Substitutions in an antibody Fv against an S4 domain protein

The surface covered by this antibody Fv lies on an RNA-binding S4 domain-containing protein from Rhodospirillales. It combines strands bearing hydrophobic and charged side chains with a protruding, largely polar loop. All structures and binding effects were computed with a model, and none was measured.

Target sequence: MEALRIDKWLWFARFCKSRSLAQHLLAEGGVILNERPVVKASATVRSGDELIFRQGRAWRRVLVLDLGHRRGPAPEAQGLYRELAAPEAATDPWEWPPALPFPTSDSPPGGTRRKP

Starting Fv, numbered sequentially along each chain: VH: DVKLVESGGGLVKLGGSLKLSCAASGFTFDEYSMSWVRQTPEKRLELVATISLLGENTYHPDTMKGRFTISRDNAKNTLYLQMSSLKSEDTALYYCARKVGPFVLAIGYWGQGTTLTVSS VL: DVVMTQTPLSLPVSLGDPASISCRSSQSLLLSNGYIELHWYLQKPGQSPKLLIYKVSKRASGVPDKFSGSGSGTDFTLKISRVEAEDQGVYFCSQNLYDPITFGGGTKLEIK

A model of the two together, with the target as the first chain:
């Protein structure tokens, strides 16, 4: 099955405003793929993978439905994934990954923003 | 009220095959990855396999690859382990296991286990 | 595979005394961002393992505060402030930061 870089997918799905922010999130260990932290910036996803990541003050857990081919409008981006659990406030003891340093203004509904 | 019930264990000859089952209830089965973990007679714990919530991704440690296959049937809330080419070191108590929650990834729920004995 | 080494293998303790169990990993379990997946389990006689401590120091639901975990990098410790008969069993550390999940060899705690 085809694979896509996680930084690109996060950008396509509108979880990150830019690929640079997505790359920064990966470099800081802010993404968990199939229950393992992602440590390589070049890591990829396939349809059927699950991602956990912290966005602002919330945890997101999503199933990758489609890799997409571009950063489209919000309805197209929302078709790329399914929310596997309601976003959870990052007050849990396992909230170690830092929030993204800048707000993700194009975040899907339920995203949490963080201002500098 | 999370419940995991393993079955299908027994006595098997070297080189034989066996399929274990785990019936799951008390939670939405297709929202969790599932694992098999075994405990040897020496009480050592070893991961056998892990499967993603829809069954599209599986992991087997190198010592299990090619001999063991994890699978799931989400319509029946059932986890499986197909074992083949069984060796004496595969004698163990096999647990079905689930993580604590969607954002707490430590294993938190274990069944009572089903015993596999591999005889010569 | 990440090797988890527990010491001691057997821990006889007088009732009411403190106990300490060591777990060492063959490589660091601490990522640069502070993420860590080091857990402790207790298996009482005749029972399945139960989660005791997760992420080094977080007590699982219902676990009394006499259990505490600490450590970082490669060296981790579980402490029991006052051992009671119900604390007997085999204690396992476990990491699930790297594939495969691996467990320590266990420490059997017994009242002497």
């Amino acid at each position: 099955m085809e694979a896509l870089r996680i930084d690109k997918w996060l950008w396509f799905a509108r979880f990150c405003k830019s690929r640079s922010l997505a790359q920064h999130l990966l470099a800081e260990g802010g993404v968990i793929l199939n229950e393992r932290p992602v440590v390589k910036a070049s890591a990829t996803v396939r349809s059927g993978d699950e991602l956990i990541f912290r966005q602002g003050r919330a945890w997101r857990r999503v199933l990758v439905l489609d890799l997409g081919h571009r950063r489209g409008p919000a309805p197209e981006a929302q078709g790329l994934y399914r929310e596997l659990a309601a976003p959870e406030a990052a007050t849990d003891p396992w909230e170690w990954p830092p929030a993204l340093p800048f707000p993700t203004s194009d975040s899907p509904p339920g995203g949490t923003r963080r201002k500098p | 009220d999370v419940k995991l019930v393993e079955s299908g264990g027994g006595l098997v000859k070297l080189g034989g095959s066996l399929k274990l089952s785990c019936a799951a209830s008390g939670f939405t089965f297709d929202e969790y990855s599932m694992s098999w973990v075994r405990q040897t007679p020496e009480k050592r714990l070893e991961l056998v396999a892990t499967i993603s919530l829809l069954g599209e991704n599986t992991y087997h440690p190198d010592t299990m690859k090619g001999r063991f296959t994890i699978s799931r049937d989400n319509a029946k809330n059932t986890l499986y382990l197909q074992m083949s080419s069984l060796k004496s070191e595969d004698t163990a108590l096999y647990y079905c296991a689930r993580k604590v929650g969607p954002f707490v990834l430590a294993i938190g729920y274990w069944g009572q286990g089903t015993t596999l004995t591999v005889s010569s | 595979d990440v090797v988890m080494t527990q010491t001691p293998l057997s821990l006889p303790v007088s009732l009411g005394d403190p106990a300490s169990i060591s777990c060492r990993s063959s490589q660091s379990l601490l990522l640069s961002n502070g993420y860590i997946e080091l857990h402790w389990y207790l298996q009482k006689p005749g029972q399945s393992p139960k989660l005791l401590i997760y992420k080094v120091s977080k007590r699982a639901s219902g676990v009394p505060d006499k259990f505490s975990g600490s450590g970082s990098g490669t060296d981790f410790t579980l402490k029991i402030s006052r051992v009671e008969a119900e604390d007997q069993g085999v204690y396992f550390c476990s990491q699930n930061l790297y594939d495969p999940i691996t467990f320590g060899g266990g420490t059997k705690l017994e009242i002497k």

At the start, heavy-chain Phe103 in CDR-H3 lay against target Ile52, Trp59, Arg60, Arg61, Ala85 and Glu88. On the target's loop, Glu35 paired with heavy-chain Lys99, Arg36 paired with light-chain Asp99, and Pro37 met light-chain Tyr35 and Leu97. Each variant was made from the incumbent, the best design up to then, and compared with it.

Heavy-chain N57K, in CDR-H2, left predicted binding unchanged. The asparagine had only grazed target Asn34, Gly48 and Asp49, whereas the lysine formed a salt bridge with Asp49. The pose moved, however, and heavy-chain Glu31 and Pro102 lost their contacts with target Arg61, perhaps cancelling the gain. The starting design remained the incumbent.

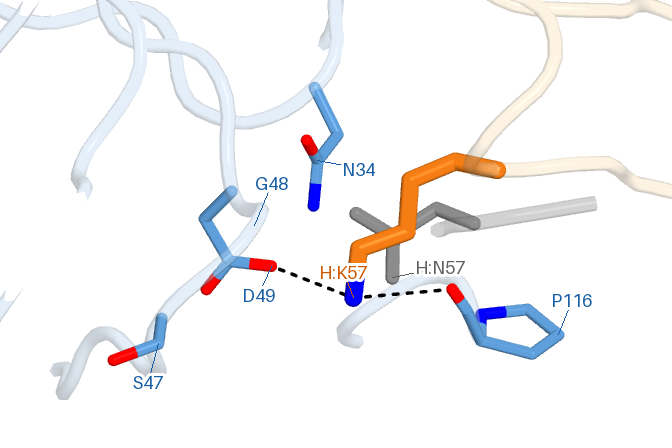
Heavy-chain N57K near target Asn34, Gly48 and Asp49, with the old side chain gray, the new one orange and target residues blue. Each close-up shows one of several predicted models, with close polar atoms joined by dashes; the text goes by what most predictions agree on, which may be fewer bonds.

Heavy-chain L105G with light-chain Y54Q/L97I ranked far lower, and no reliable complex was obtained. Heavy-chain Leu105 had rested on target Ile32 and Glu35, and light-chain Leu97 on Pro37, while framework Tyr54 had no consistent partner. Removing a CDR-H3 side chain was a plausible cause, but the substitutions could not be separated.

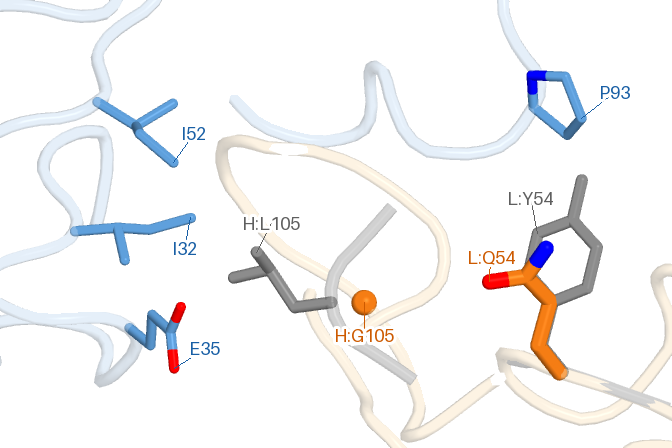
Overlay of heavy-chain L105G and light-chain Y54Q, with target Ile32, Glu35 and Ile52.

Heavy-chain P102L with light-chain Y35N was expected to hurt badly, and the model could not place this Fv with confidence. The proline had contacted target Arg61 and Ala85, and the tyrosine Pro37 and Trp96. Losing the proline's restraint on CDR-H3, the aromatic surface in CDR-L1, or both may have been responsible.

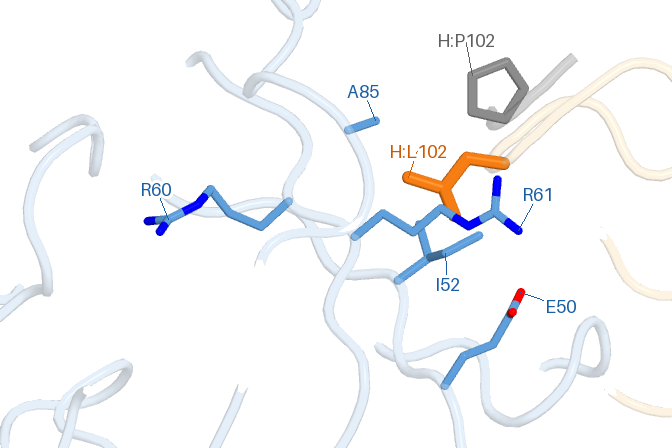
Overlay of heavy-chain P102L, with target Ile52, Arg61 and Ala85.

Heavy-chain S52T/L105F improved predicted binding and became the incumbent. Thr52 brushed target Asn34, Gly48 and Asp49, where the serine had made no steady contact. Phe105 kept the leucine's partners, target Ile32 and Glu35, and also reached Pro37 and Trp94. In the shifted pose, light-chain Asn96 gained a hydrogen bond to target Arg36, although heavy-chain Phe103 left Arg60 and Arg61. The larger ring probably covered more surface, but this pair alone could not assign the credit.

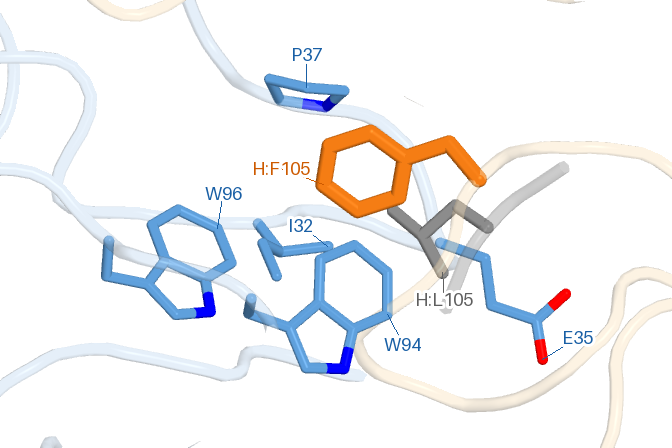
Overlay of heavy-chain L105F, with target Ile32, Glu35, Pro37 and Trp94.

Light-chain N96T, in CDR-L3, was expected to reduce affinity and was dropped. The hydrogen bond to target Arg36 disappeared, and the threonine merely skimmed Pro37. Its shorter, branched side chain apparently could not present an acceptor to the arginine.

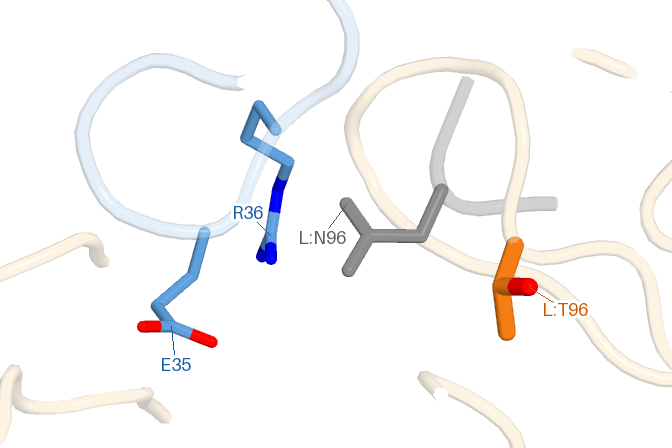
Light-chain N96T beside target Glu35 and Arg36.

With heavy-chain L53N, predicted binding was sharply reduced and no dependable pose emerged. This CDR-H2 leucine had lain against target Glu50. Asparagine is similar in size but polar, which suggested that a nonpolar surface mattered here, even beside an acidic residue.

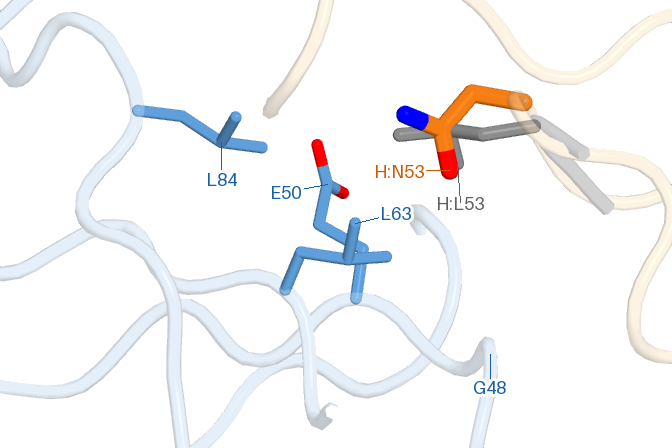
Overlay of heavy-chain L53N, with target Glu50, Leu63 and Leu84.

Light-chain N33A/Y35K/N96R ranked level with the incumbent, which was retained. Ala33 met target Pro97 in place of the asparagine's faint contact with Gly29, and Lys35 gave up the tyrosine's contact with Pro37 for a weak one with Glu95. Arg96 traded the hydrogen bond to target Arg36 for a salt bridge with Glu35, while sitting near Arg36's like charge. Gains and losses seemed to balance in the altered pose.

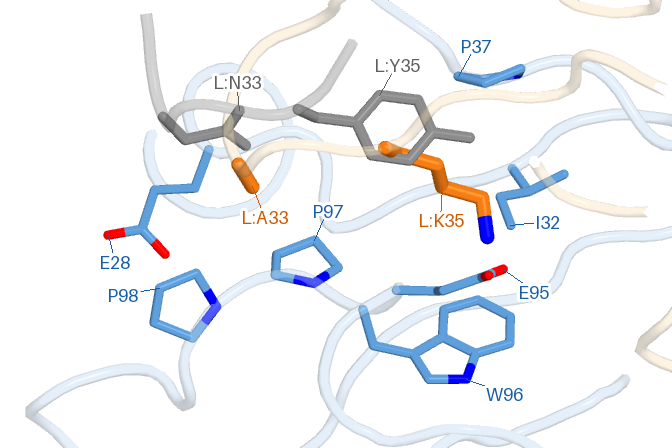
Light-chain N33A/Y35K, with target Pro37, Glu95 and Pro97.

Light-chain Y98L made no appreciable difference to predicted binding and was not kept. The tyrosine had just reached target Arg36, and the leucine just reached Val39, consistent with a CDR-L3 position at the rim of the interface.

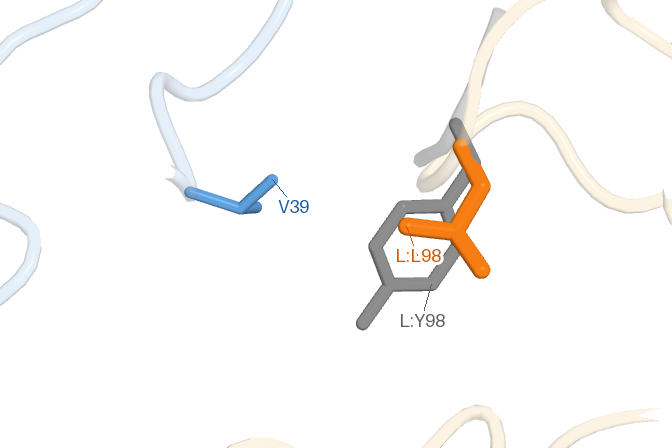
Light-chain Y98L near target Val39.

Light-chain N96D was expected to enhance affinity and was carried forward. The hydrogen bond to target Arg36 became a salt bridge. Aspartate keeps asparagine's shape while adding a complementary charge, which likely explained why it did better than threonine. The pose also adjusted: heavy-chain Thr52 gained a hydrogen bond to target Glu50 as heavy-chain Leu53 eased away from it.

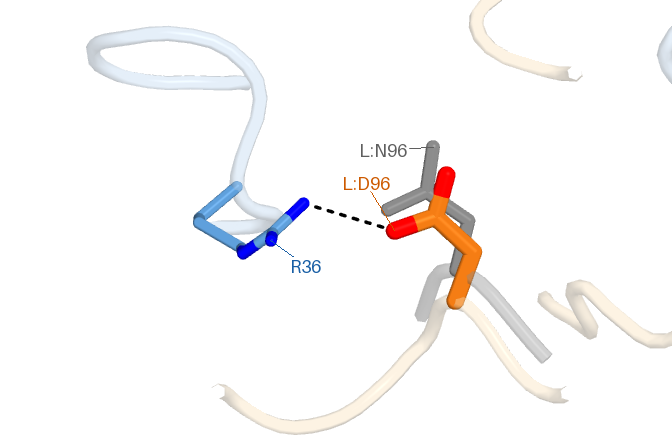
Overlay of light-chain N96D, with target Arg36.

Light-chain I101T, also in CDR-L3, ranked higher and became the incumbent. Both side chains made only marginal contact with target Arg36, so the contacts did not explain the gain. A small hydroxyl-bearing residue may simply have suited these charged surroundings better.

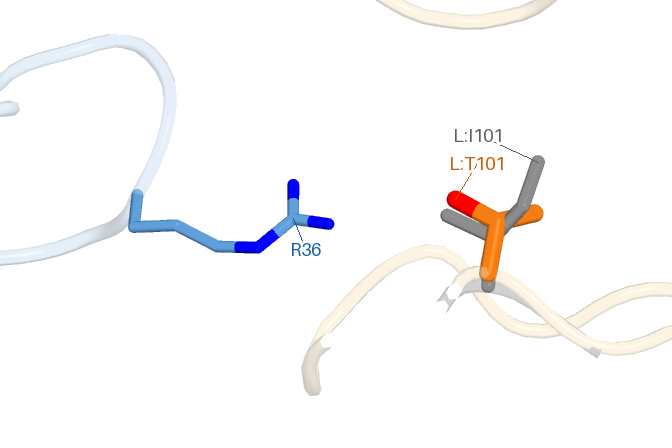
Overlay of light-chain I101T, with target Arg36.

Heavy-chain V104L was expected neither to help nor to hurt, and the incumbent stood. Neither residue at this CDR-H3 position engaged the target consistently. A shift in pose brought hydrogen bonds from heavy-chain Asn57 to target Glu50 and from light-chain Thr101 to Arg36, without any net benefit.

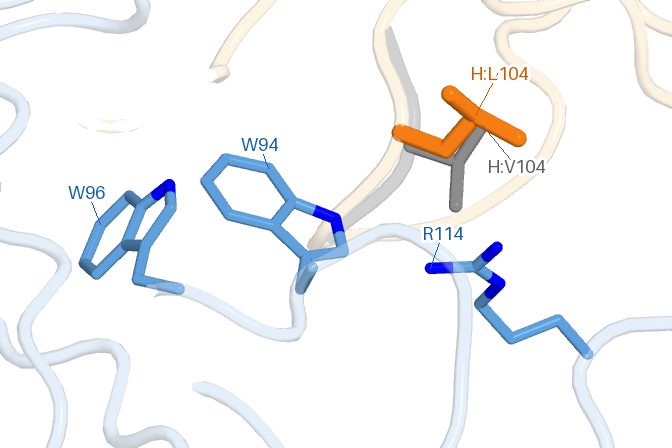
Heavy-chain V104L, with target Trp94 and Trp96.

The light-chain L97Y variant was expected to be a weaker binder and was set aside. Tyrosine sat on target Pro37 as leucine had, but the pose changed and light-chain Tyr35 lost target Ile32 and Pro37. The bulkier ring may have displaced its CDR-L1 neighbor.

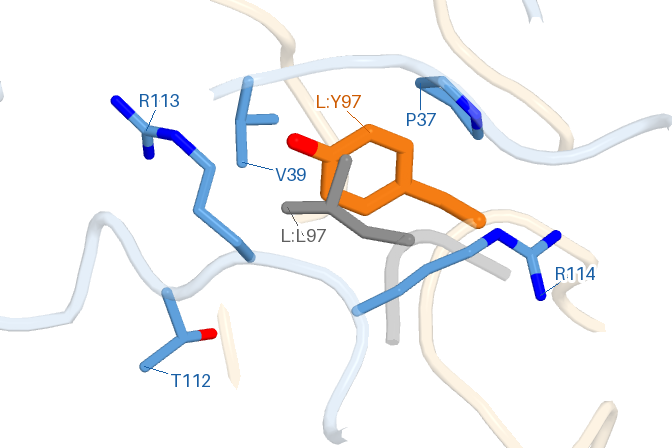
Light-chain L97Y beside target Pro37 and Val39.

Heavy-chain V104N with light-chain Y35W/I36V was expected to help and became the incumbent. Heavy-chain 104 and light-chain 36 had no steady target contact before or after. Tyr35 had covered target Ile32 and Pro37, whereas Trp35 spanned Ile32, Ile52 and Trp59, and in the new pose light-chain Thr101 hydrogen-bonded to Arg36. A broad indole on this hydrophobic patch was the most obvious explanation, although it was never tested alone.

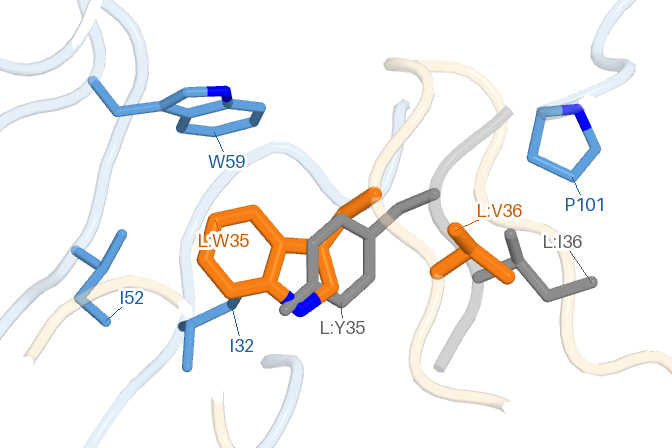
Overlay of light-chain Y35W/I36V, with target Ile32, Ile52 and Trp59.

The heavy-chain reversion F105L greatly reduced predicted binding and was discarded. Phenylalanine had contacted target Ile32, Glu35 and Ile52; leucine kept Ile32 and Glu35 but exchanged Ile52 for Pro37. As the Fv moved, light-chain Leu31 lost target Pro37 and light-chain Asn33 lost its hydrogen bond to the Gly29 backbone. This isolated the phenylalanine's value in this background, probably as a filler of the hydrophobic patch.

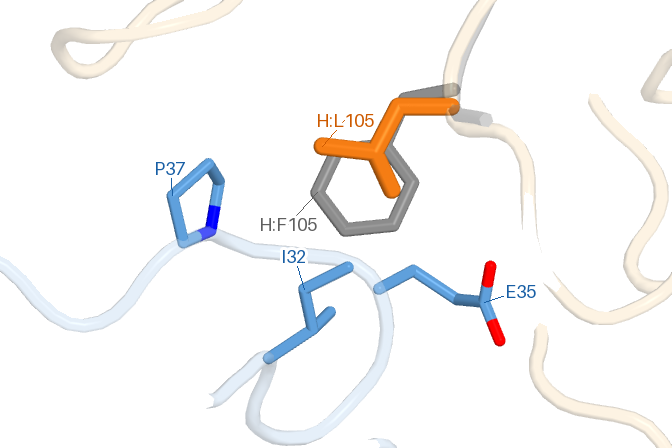
Overlay of heavy-chain F105L, with target Ile32, Glu35 and Pro37.

Heavy-chain L53P with light-chain L31Q ranked lower and was not adopted. Leu53 had lightly touched target Glu35, Glu50, Arg61 and Leu84, and proline reached only Glu50 and Arg61. Gln31 loosened the leucine's contact with target Pro37. The pose shifted, and hydrogen bonds from light-chain Asp96 and Thr101 to Arg36 were lost. Either substitution could have unsettled the fit.

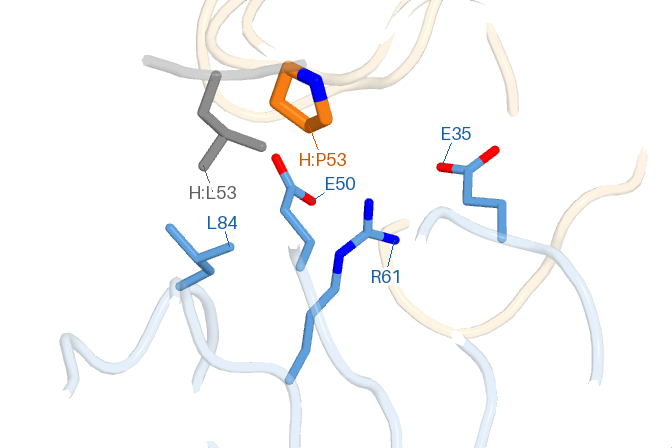
Heavy-chain L53P among target Glu35, Glu50, Arg61 and Leu84.

Heavy-chain L53F was expected to be a much weaker binder, so the incumbent stayed. The ring made fuller contact with target Glu50, Arg61 and Leu84 than leucine had. Yet heavy-chain Pro102 lost Ala85 and its backbone hydrogen bond to Arg61, and heavy-chain Phe103 lost Arg60. The extra bulk seemed to lever CDR-H3 out of position, so being nonpolar was not enough here.

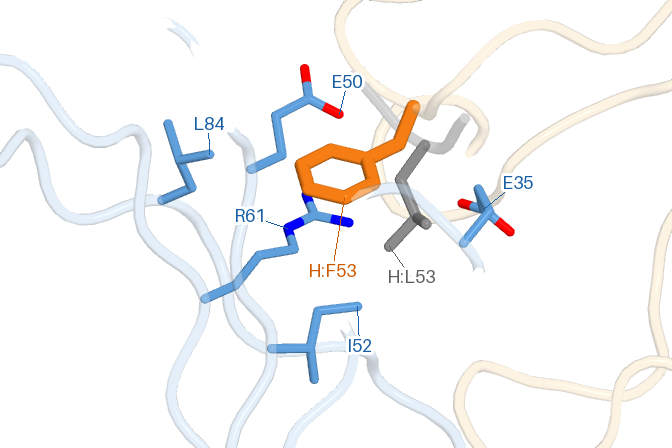
Overlay of heavy-chain L53F, with target Glu50, Arg61 and Leu84.

The best design overall carried heavy-chain S52T/V104N/L105F and light-chain Y35W/I36V/N96D/I101T. It ranked far higher than the start and had a confidently predicted interface.

Final sequence: VH: DVKLVESGGGLVKLGGSLKLSCAASGFTFDEYSMSWVRQTPEKRLELVATITLLGENTYHPDTMKGRFTISRDNAKNTLYLQMSSLKSEDTALYYCARKVGPFNFAIGYWGQGTTLTVSS VL: DVVMTQTPLSLPVSLGDPASISCRSSQSLLLSNGWVELHWYLQKPGQSPKLLIYKVSKRASGVPDKFSGSGSGTDFTLKISRVEAEDQGVYFCSQDLYDPTTFGGGTKLEIK

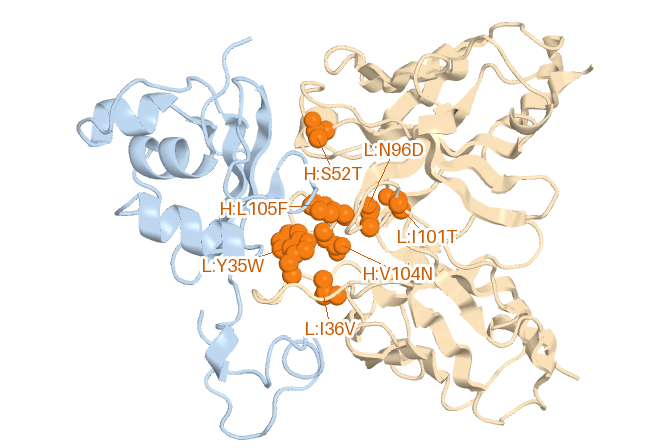
The whole final complex, with the target pale blue, the Fv pale orange and side chains that differ from the start as orange spheres.

The predictions favored large aromatic side chains over the target's Ile32, Ile52 and Trp59. Heavy-chain Phe105 had the most direct support, with light-chain Trp35 sharing the patch. Heavy-chain Phe103, never varied, extended the coverage to target Arg61 and Ala85, alongside heavy-chain Pro102.

On the target's loop, they favored complementary charge and small polar groups. Arg36 was held by light-chain Asp96, Asp99 and Thr101, and Glu35 by heavy-chain Lys99 and Ser33. Nearby, heavy-chain Thr52 hydrogen-bonded to target Glu50, and light-chain Leu31 and Leu97 gave Pro37 a nonpolar cover.

The predictions argued against shrinking heavy-chain 105, placing threonine at light-chain 96 or enlarging light-chain Leu97 to tyrosine. At heavy-chain 53 they favored leucine over both a polar and a bulkier replacement. An added salt bridge or closer local packing brought no predicted benefit in the variants where CDR-H3 lost contacts with target Arg61 in exchange.